# Side-chain replacements in a minibinder against clathrin heavy chain

A lone tryptophan stands near one end of this site on clathrin heavy chain from *Emiliania huxleyi*. Beyond it runs a helical surface of methionines and other nonpolar residues, bordered by charges.

Target sequence: MLYKRAKKWSKSVELSKKDKVWDEAIETTAESGDSAIAEELINFFVEQKLNTCFAAALYTCYAQLRPDVVMELAWRNNLNDFAMPFMVQTMREITNKLDTLVEKERKKEEAAAEEKKKAEE

Starting binder, 88 residues in four helices: GSSQAEEFMRFLLDEFIEETKIKEKKKIAKKAKKKMENTDNLTEKAKIVEKAFKKIFKLAGESDELAEVGEVLTELIARAVYIDLNNQ

This is the structural model for those sequences.
Amino acid sequence: MLYKRAKKWSKSVELSKKDKVWDEAIETTAESGDSAIAEELINFFVEQKLNTCFAAALYTCYAQLRPDVVMELAWRNNLNDFAMPFMVQTMREITNKLDTLVEKERKKEEAAAEEKKKAEE
Amino acid sequence: GSSQAEEFMRFLLDEFIEETKIKEKKKIAKKAKKKMENTDNLTEKAKIVEKAFKKIFKLAGESDELAEVGEVLTELIARAVYIDLNNQ
């Protein structure tokens, strides 16, 4: 148990992969917070044709995975159906971010217009 | 049927249509979707979608946060198109 906390995340994940304990490999990878370990794990699942594990890893390790890496892997291996929930969540976050930035810019423009109007009085 | 890149671009525009609370952004995305669907060339579809994103991003001003989002979306579209064109 404690070896998961001893900066041996990569070795713990490799042991879980070797023992074919897929859910443990995914959980340990998520605990690590390490993007490189997460990318290695999804490549491994795709290589092994473990498509449901690929989808589970995308869900559990979402915060560690870059959209361009995930989607290129899915497109090259015809795994779009397994990757679509990840992309839906990614796009919802992008859309929310853009809406926030648009509102922030609109408020800046309103404040500038109000300040200019005051100066002209 | 439709290529993976075309389906992905449609998905992107649909998410912008369905998930935004900004009416102007939604209008831009709807126009781009219609124009993209009436074009037969995959590279032209990508140009239409990228132009729509540029118009939408203009509403958000300029920031490092916006540049990062733009790079992600542009790279995703370019990679999808590249893969489709090279798998044929």

Every structure and binding effect described here is computed rather than measured. All replacements are in the binder, and each variant is compared with the reference, the best design up to that point.

## Glutamine 4 to phenylalanine, leucine 76 to methionine

Predicted binding is essentially unchanged, so the starting design remains the reference. Phe4 gives up a hydrogen bond to target Asn80, keeps Trp75 and reaches Met71. Met76 stays against target Pro67 and Asp68 but leaves Met71 and Trp75. The gains and losses may cancel.

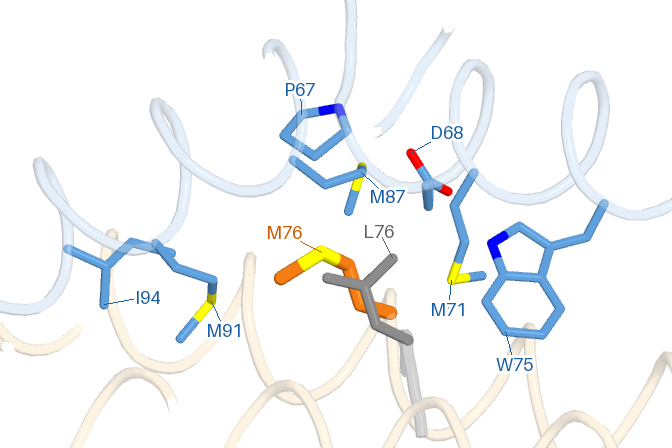
Leucine 76 to methionine near target Pro67, Met71 and Trp75, with the old side chain gray, the new orange and target residues blue. Throughout, dashed lines are the polar contacts of just the one model drawn; the text counts only contacts that most of the models share.

## Leucine 12 to histidine, threonine 20 to valine, leucine 66 to glycine

The calculation strongly disfavors this variant and finds no reliable placement for it. In the reference, Leu12 rests on target Met91 and the loop residue Thr20 hydrogen-bonds to target Asp99. Histidine adds polarity, valine lacks threonine's hydroxyl and glycine could loosen binder helix 4, so any of them might contribute.

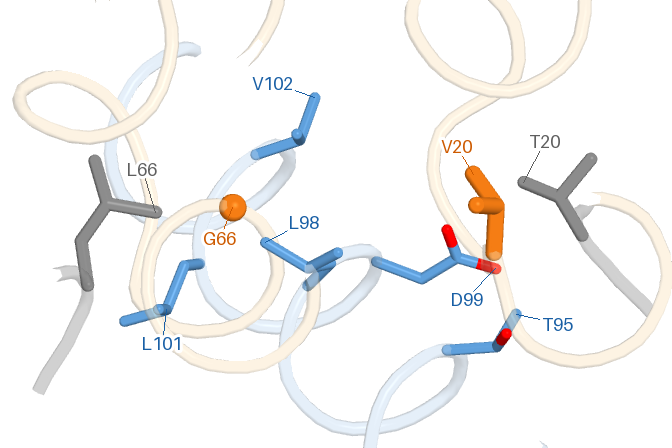
Threonine 20 to valine and leucine 66 to glycine, overlaid on the reference pose near target Leu98 and Asp99.

## Phenylalanine 11 to tryptophan, glutamate 15 to leucine

This pair is predicted to diminish binding. Phe11, in helix 1, nestles among target Met84, Met87, Val88 and Met91. Tryptophan loses Met84, and binder Phe8 loses target Met87. Leu15 touches target Met91 just as glutamate does, which suggests, without proving, that the larger ring fits poorly.

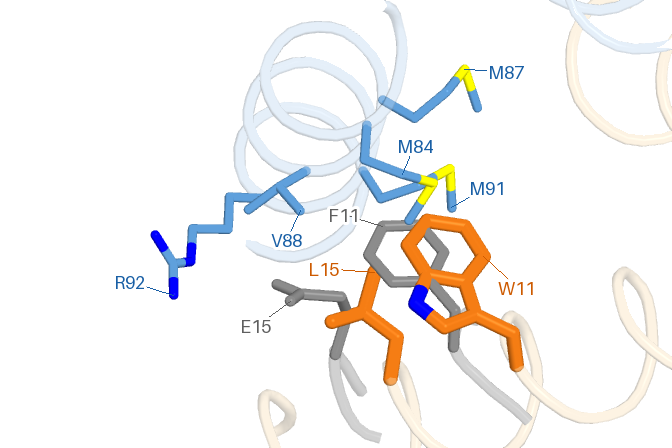
Phenylalanine 11 to tryptophan and glutamate 15 to leucine beside target Met84, Met87 and Met91.

## Phenylalanine 11 to tyrosine, phenylalanine 16 to tyrosine, arginine 79 to lysine

By the model, this variant is far less likely to bind, and its position is uncertain. Both original rings meet target Met91, with Phe16 also reaching Leu98, so burying hydroxyls here may be costly. Lysine keeps the charge of Arg79 but might not reproduce its salt bridge to target Glu72.

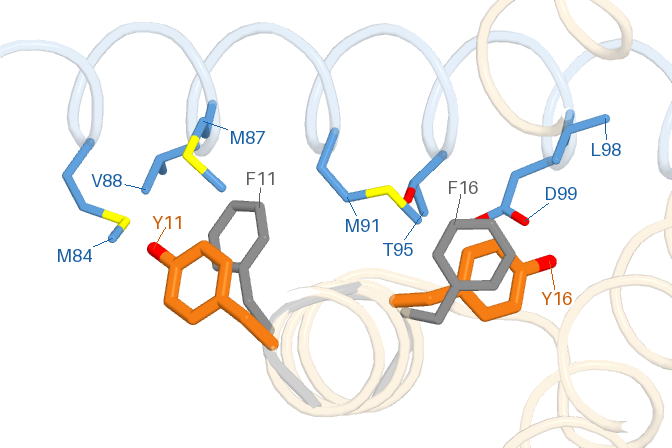
Phenylalanines 11 and 16 to tyrosine near target Met87, Met91 and Leu98.

## Alanine 60 to leucine, leucine 76 to glutamate, alanine 80 to valine

Predicted binding falls sharply, leaving no dependable complex to inspect. In the reference, Ala60 lies against target Leu101 and Val102, and Ala80 against target Trp75. Larger side chains could crowd both spots, while Glu76 would bring a negative charge close to target Asp68.

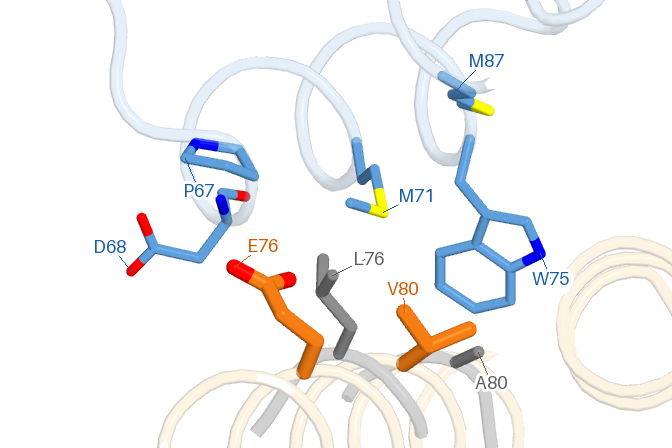
Leucine 76 to glutamate and alanine 80 to valine near target Asp68 and Trp75.

## Leucine 12 to phenylalanine, valine 69 to glutamate, leucine 76 to glutamate

These replacements are heavily disfavored by the calculation, with no settled binding mode. Val69 normally covers target Ile94, and Leu76 a patch including target Pro67 and Met71. Carboxylates are costly to remove from water and probably suit neither place, though the added bulk at position 12 may also matter.

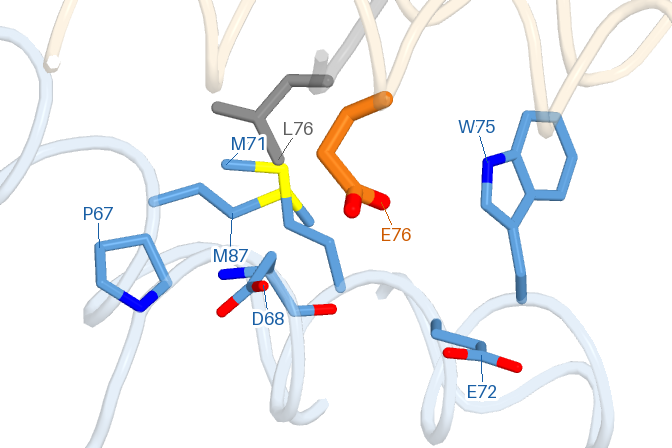
Leucine 76 to glutamate among target Pro67, Asp68, Met71 and Glu72.

## Leucine 66 to proline, leucine 73 to aspartate

The model makes binding much less likely and cannot place the binder with confidence. Both leucines only graze the target, so their contacts explain little. Damage to binder helix 4 is plausible, since proline interrupts backbone hydrogen bonding and aspartate substitutes poorly for a nonpolar helical residue.

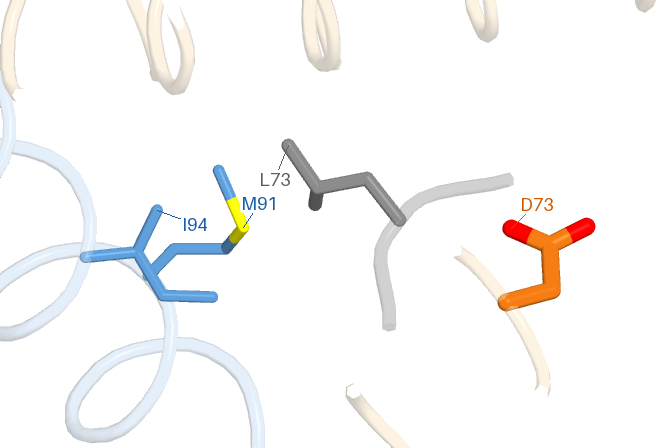
Leucine 73 to aspartate, overlaid on the reference pose near target Met91 and Ile94.

## Isoleucine 22 to methionine, alanine 60 to leucine, alanine 80 to lysine

Together these are predicted to diminish binding greatly, and the new contacts are unclear. The original Ile22 reaches from a loop to target Asp99, Val102 and Glu103. Flexible methionine might sit there less snugly, or the long replacements for the alanines might hold the helices off the target.

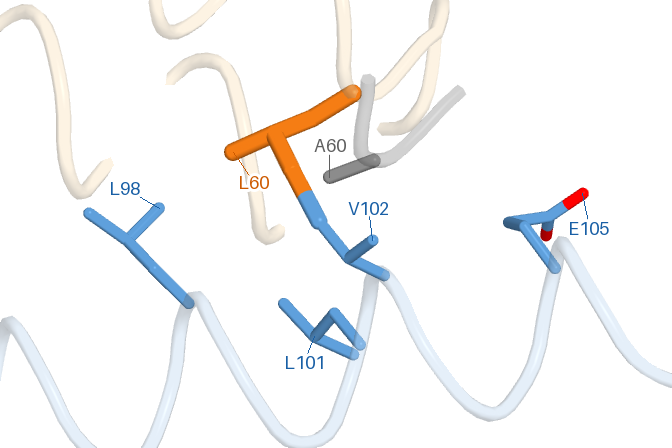
Alanine 60 to leucine beside target Leu101, Val102 and Glu105.

## Phenylalanine 11 to aspartate, lysine 21 to glutamate, leucine 76 to phenylalanine

The calculation goes strongly against this variant, giving no trustworthy arrangement. Asp11 would put a charge among the target's methionines, and Phe76 may be too bulky. Lys21 bonds to target Asp99 through its backbone, which glutamate could in principle also do.

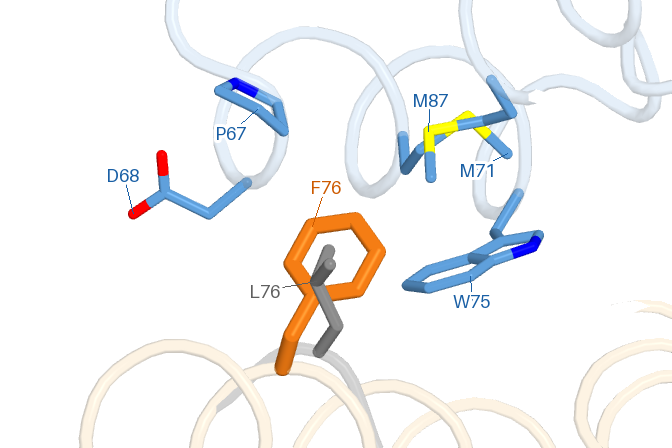
Leucine 76 to phenylalanine, overlaid on the reference pose near target Met71 and Trp75.

## Phenylalanine 11 to tyrosine, leucine 76 to methionine

This variant is less likely to bind, by the model. Tyr11 keeps target Met91 but loses Met84, Met87 and Val88, while Met76 trades target Met71 and Trp75 for Met87. Because Met76 also appears in the neutral first variant, tyrosine is the likelier cause, though neither is tested alone.

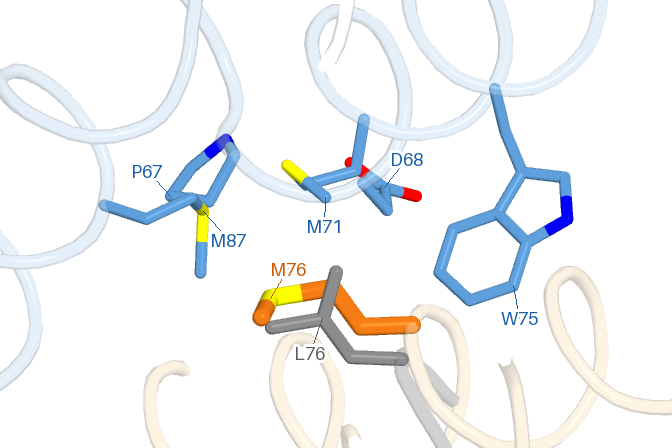
Leucine 76 to methionine near target Pro67, Asp68 and Met87.

## Phenylalanine 11 to aspartate, phenylalanine 16 to serine

A large loss of binding is predicted, with no clear docking position. Short polar groups replace the rings that cover the target from Met84 to Leu98, presumably removing much of the hydrophobic face of binder helix 1.

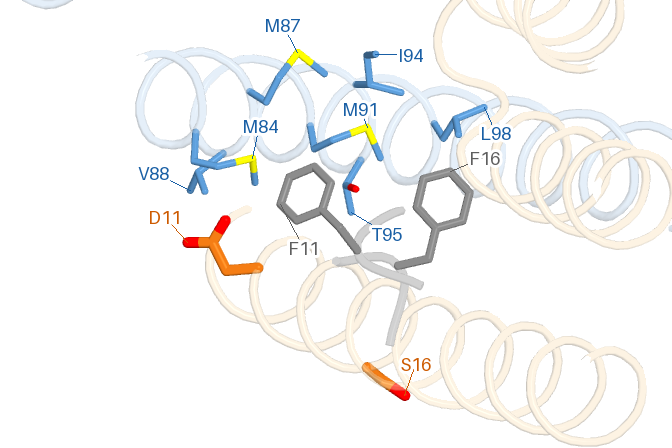
Phenylalanine 11 to aspartate and phenylalanine 16 to serine, overlaid on the reference pose around target Met91.

## Phenylalanine 11 to serine, threonine 20 to asparagine, leucine 59 to tyrosine

This combination is strongly disfavored by the calculation, and its geometry is unresolved. Serine is probably too small to stand in for Phe11. The other replacements could disturb Thr20's hydrogen bond to target Asp99 and Leu59's contact with target Val102.

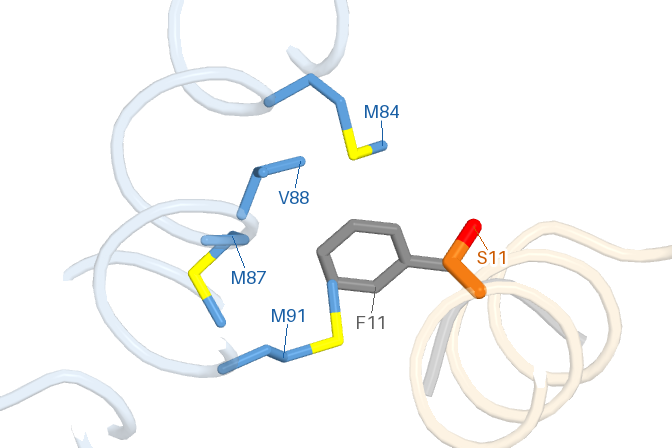
Phenylalanine 11 to serine facing target Met84, Met87, Val88 and Met91.

## Leucine 12 to tyrosine, tyrosine 82 to aspartate

Binding becomes far less likely in the model, which offers no convincing complex. Tyrosine may overfill the space where Leu12 meets target Met91. Tyr82 merely brushes target Arg76, so any harm from aspartate could come through the binder's own fold.

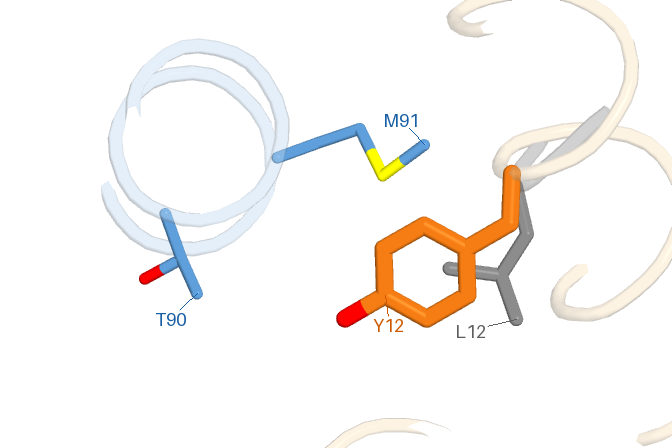
Leucine 12 to tyrosine beside target Thr90 and Met91.

## Glutamate 19 to asparagine, isoleucine 56 to methionine

This pair is predicted to boost binding, and both replacements enter the reference. Asn19 gives up glutamate's salt bridge to target Arg92 and only skims the surface. Met56, in helix 3, reaches target Leu98, whereas isoleucine makes no lasting target contact. Binder Phe8 and Val72 also gain target Met71 and Ile94, respectively. Added nonpolar packing may outweigh the lost polar links, which include those to target Asn80 and Lys97, but neither replacement can take sole credit.

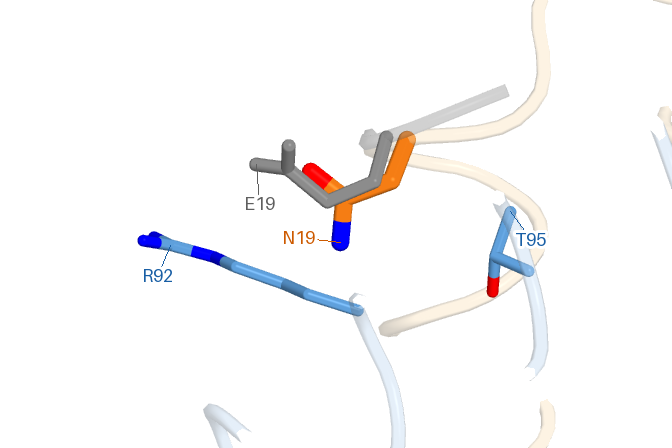
Glutamate 19 to asparagine near target Arg92 and Thr95.

## Phenylalanine 8 to methionine, glutamate 15 to aspartate, arginine 79 to tyrosine

Against the new reference, computed binding drops steeply and no reliable pose emerges. Tyrosine cannot supply the salt bridges that Arg79 now makes with target Asp68 and Glu72. The other replacements may weaken Phe8's packing on target Met71, Trp75 and Met87, and Glu15's on target Met91.

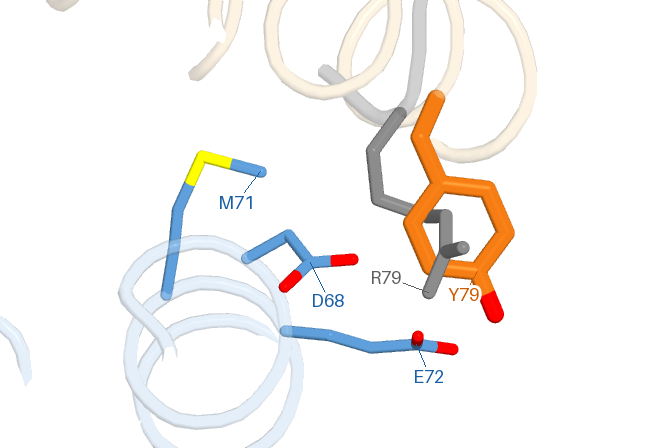
Arginine 79 to tyrosine, overlaid on the reference pose near target Asp68 and Glu72.

## Glutamate 18 to lysine, lysine 25 to valine, valine 72 to isoleucine

The calculation favors this variant, which becomes the reference. Val25, in helix 2, keeps target Leu98 while dropping lysine's salt bridge to Asp99. Position 72 shifts from target Ile94 to Pro67, while binder Val69 takes up Ile94 and binder Leu66 gains Leu98. Position 18 has no persistent target contact either way. A better nonpolar fit is a reasonable inference, but the contributions cannot be separated.

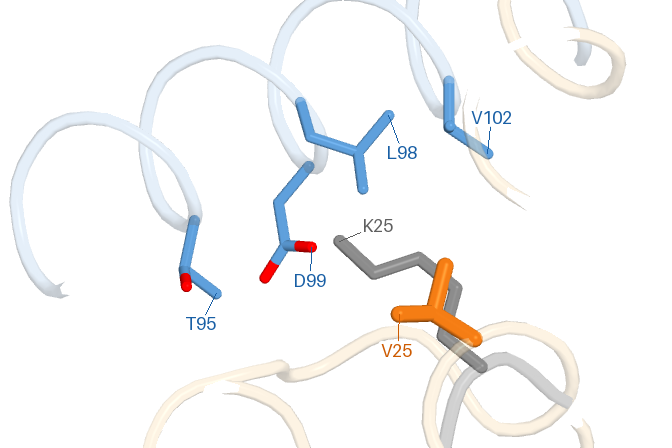
Lysine 25 to valine beside target Leu98 and Asp99.

## Leucine 12 to isoleucine, isoleucine 72 to threonine

The model sees little difference, and neither replacement is kept. Ile12 preserves the contact with target Met91, while the smaller Thr72 largely withdraws from target Pro67. New contacts elsewhere, such as binder Leu73 with target Met91, may compensate.

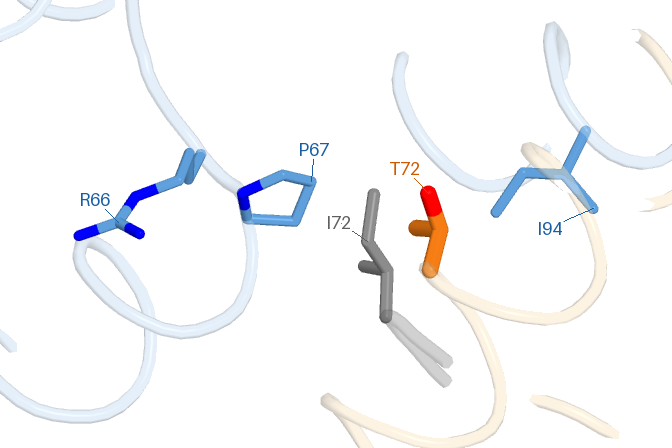
Isoleucine 72 to threonine near target Arg66, Pro67 and Ile94.

## Leucine 66 to phenylalanine, glutamate 75 to glutamine

Predicted binding stays about level, so the reference stands. Phe66 retains target Leu98 and Leu101 and adds Ile94 and Lys97. Gln75 removes a like charge beside target Asp68, along with that contact. Meanwhile binder Phe57, Ala60 and Ile83 lose target Leu98, Val102 and Arg76, respectively, perhaps offsetting any benefit.

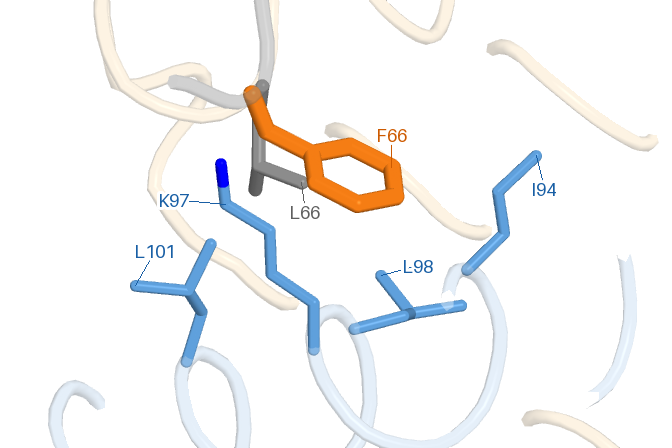
Leucine 66 to phenylalanine among target Ile94, Lys97, Leu98 and Leu101.

## What this target wants from a binder

The best design overall carries glutamate 18 to lysine, glutamate 19 to asparagine, lysine 25 to valine, isoleucine 56 to methionine and valine 72 to isoleucine. The calculation favors it greatly over the start and is confident of its interface.

Final sequence: GSSQAEEFMRFLLDEFIKNTKIKEVKKIAKKAKKKMENTDNLTEKAKIVEKAFKKMFKLAGESDELAEVGEILTELIARAVYIDLNNQ

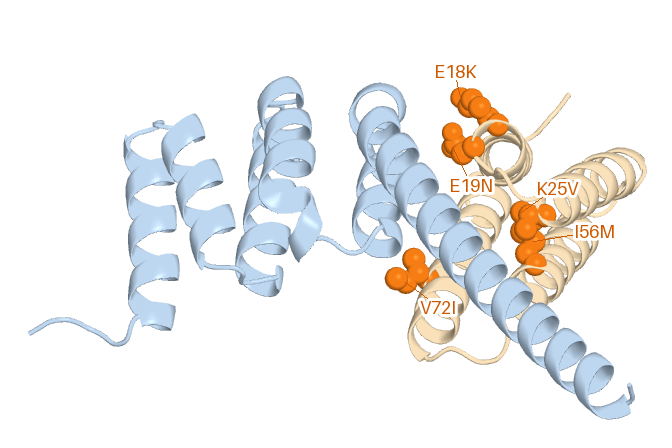
The final complex, with the target pale blue, the binder pale orange and side chains that differ from the start as orange spheres.

The predictions favor a broad hydrophobic face. Binder Phe11 and Phe16, with leucine or isoleucine at 12, surround target Met91. Binder Phe8, Ala80 and Ile83 cover target Trp75, with binder Leu76 nearby. Nonpolar side chains at binder positions 25, 56, 57 and 66 gather around target Leu98.

The favored designs also keep binder Arg79 paired with target Asp68 and Glu72, and the binder loop at Thr20 and Lys21 hydrogen-bonded to target Asp99. Salt bridges from binder positions 19 and 25 appear dispensable.

The predictions argue against polar or larger residues in place of Phe11, polar ones at 16, rings at 12, acids at 69, 73 or 76, bulk at 60 or 80, and helix breakers at 66. Each of these cautions is inferred from variants carrying several replacements at once.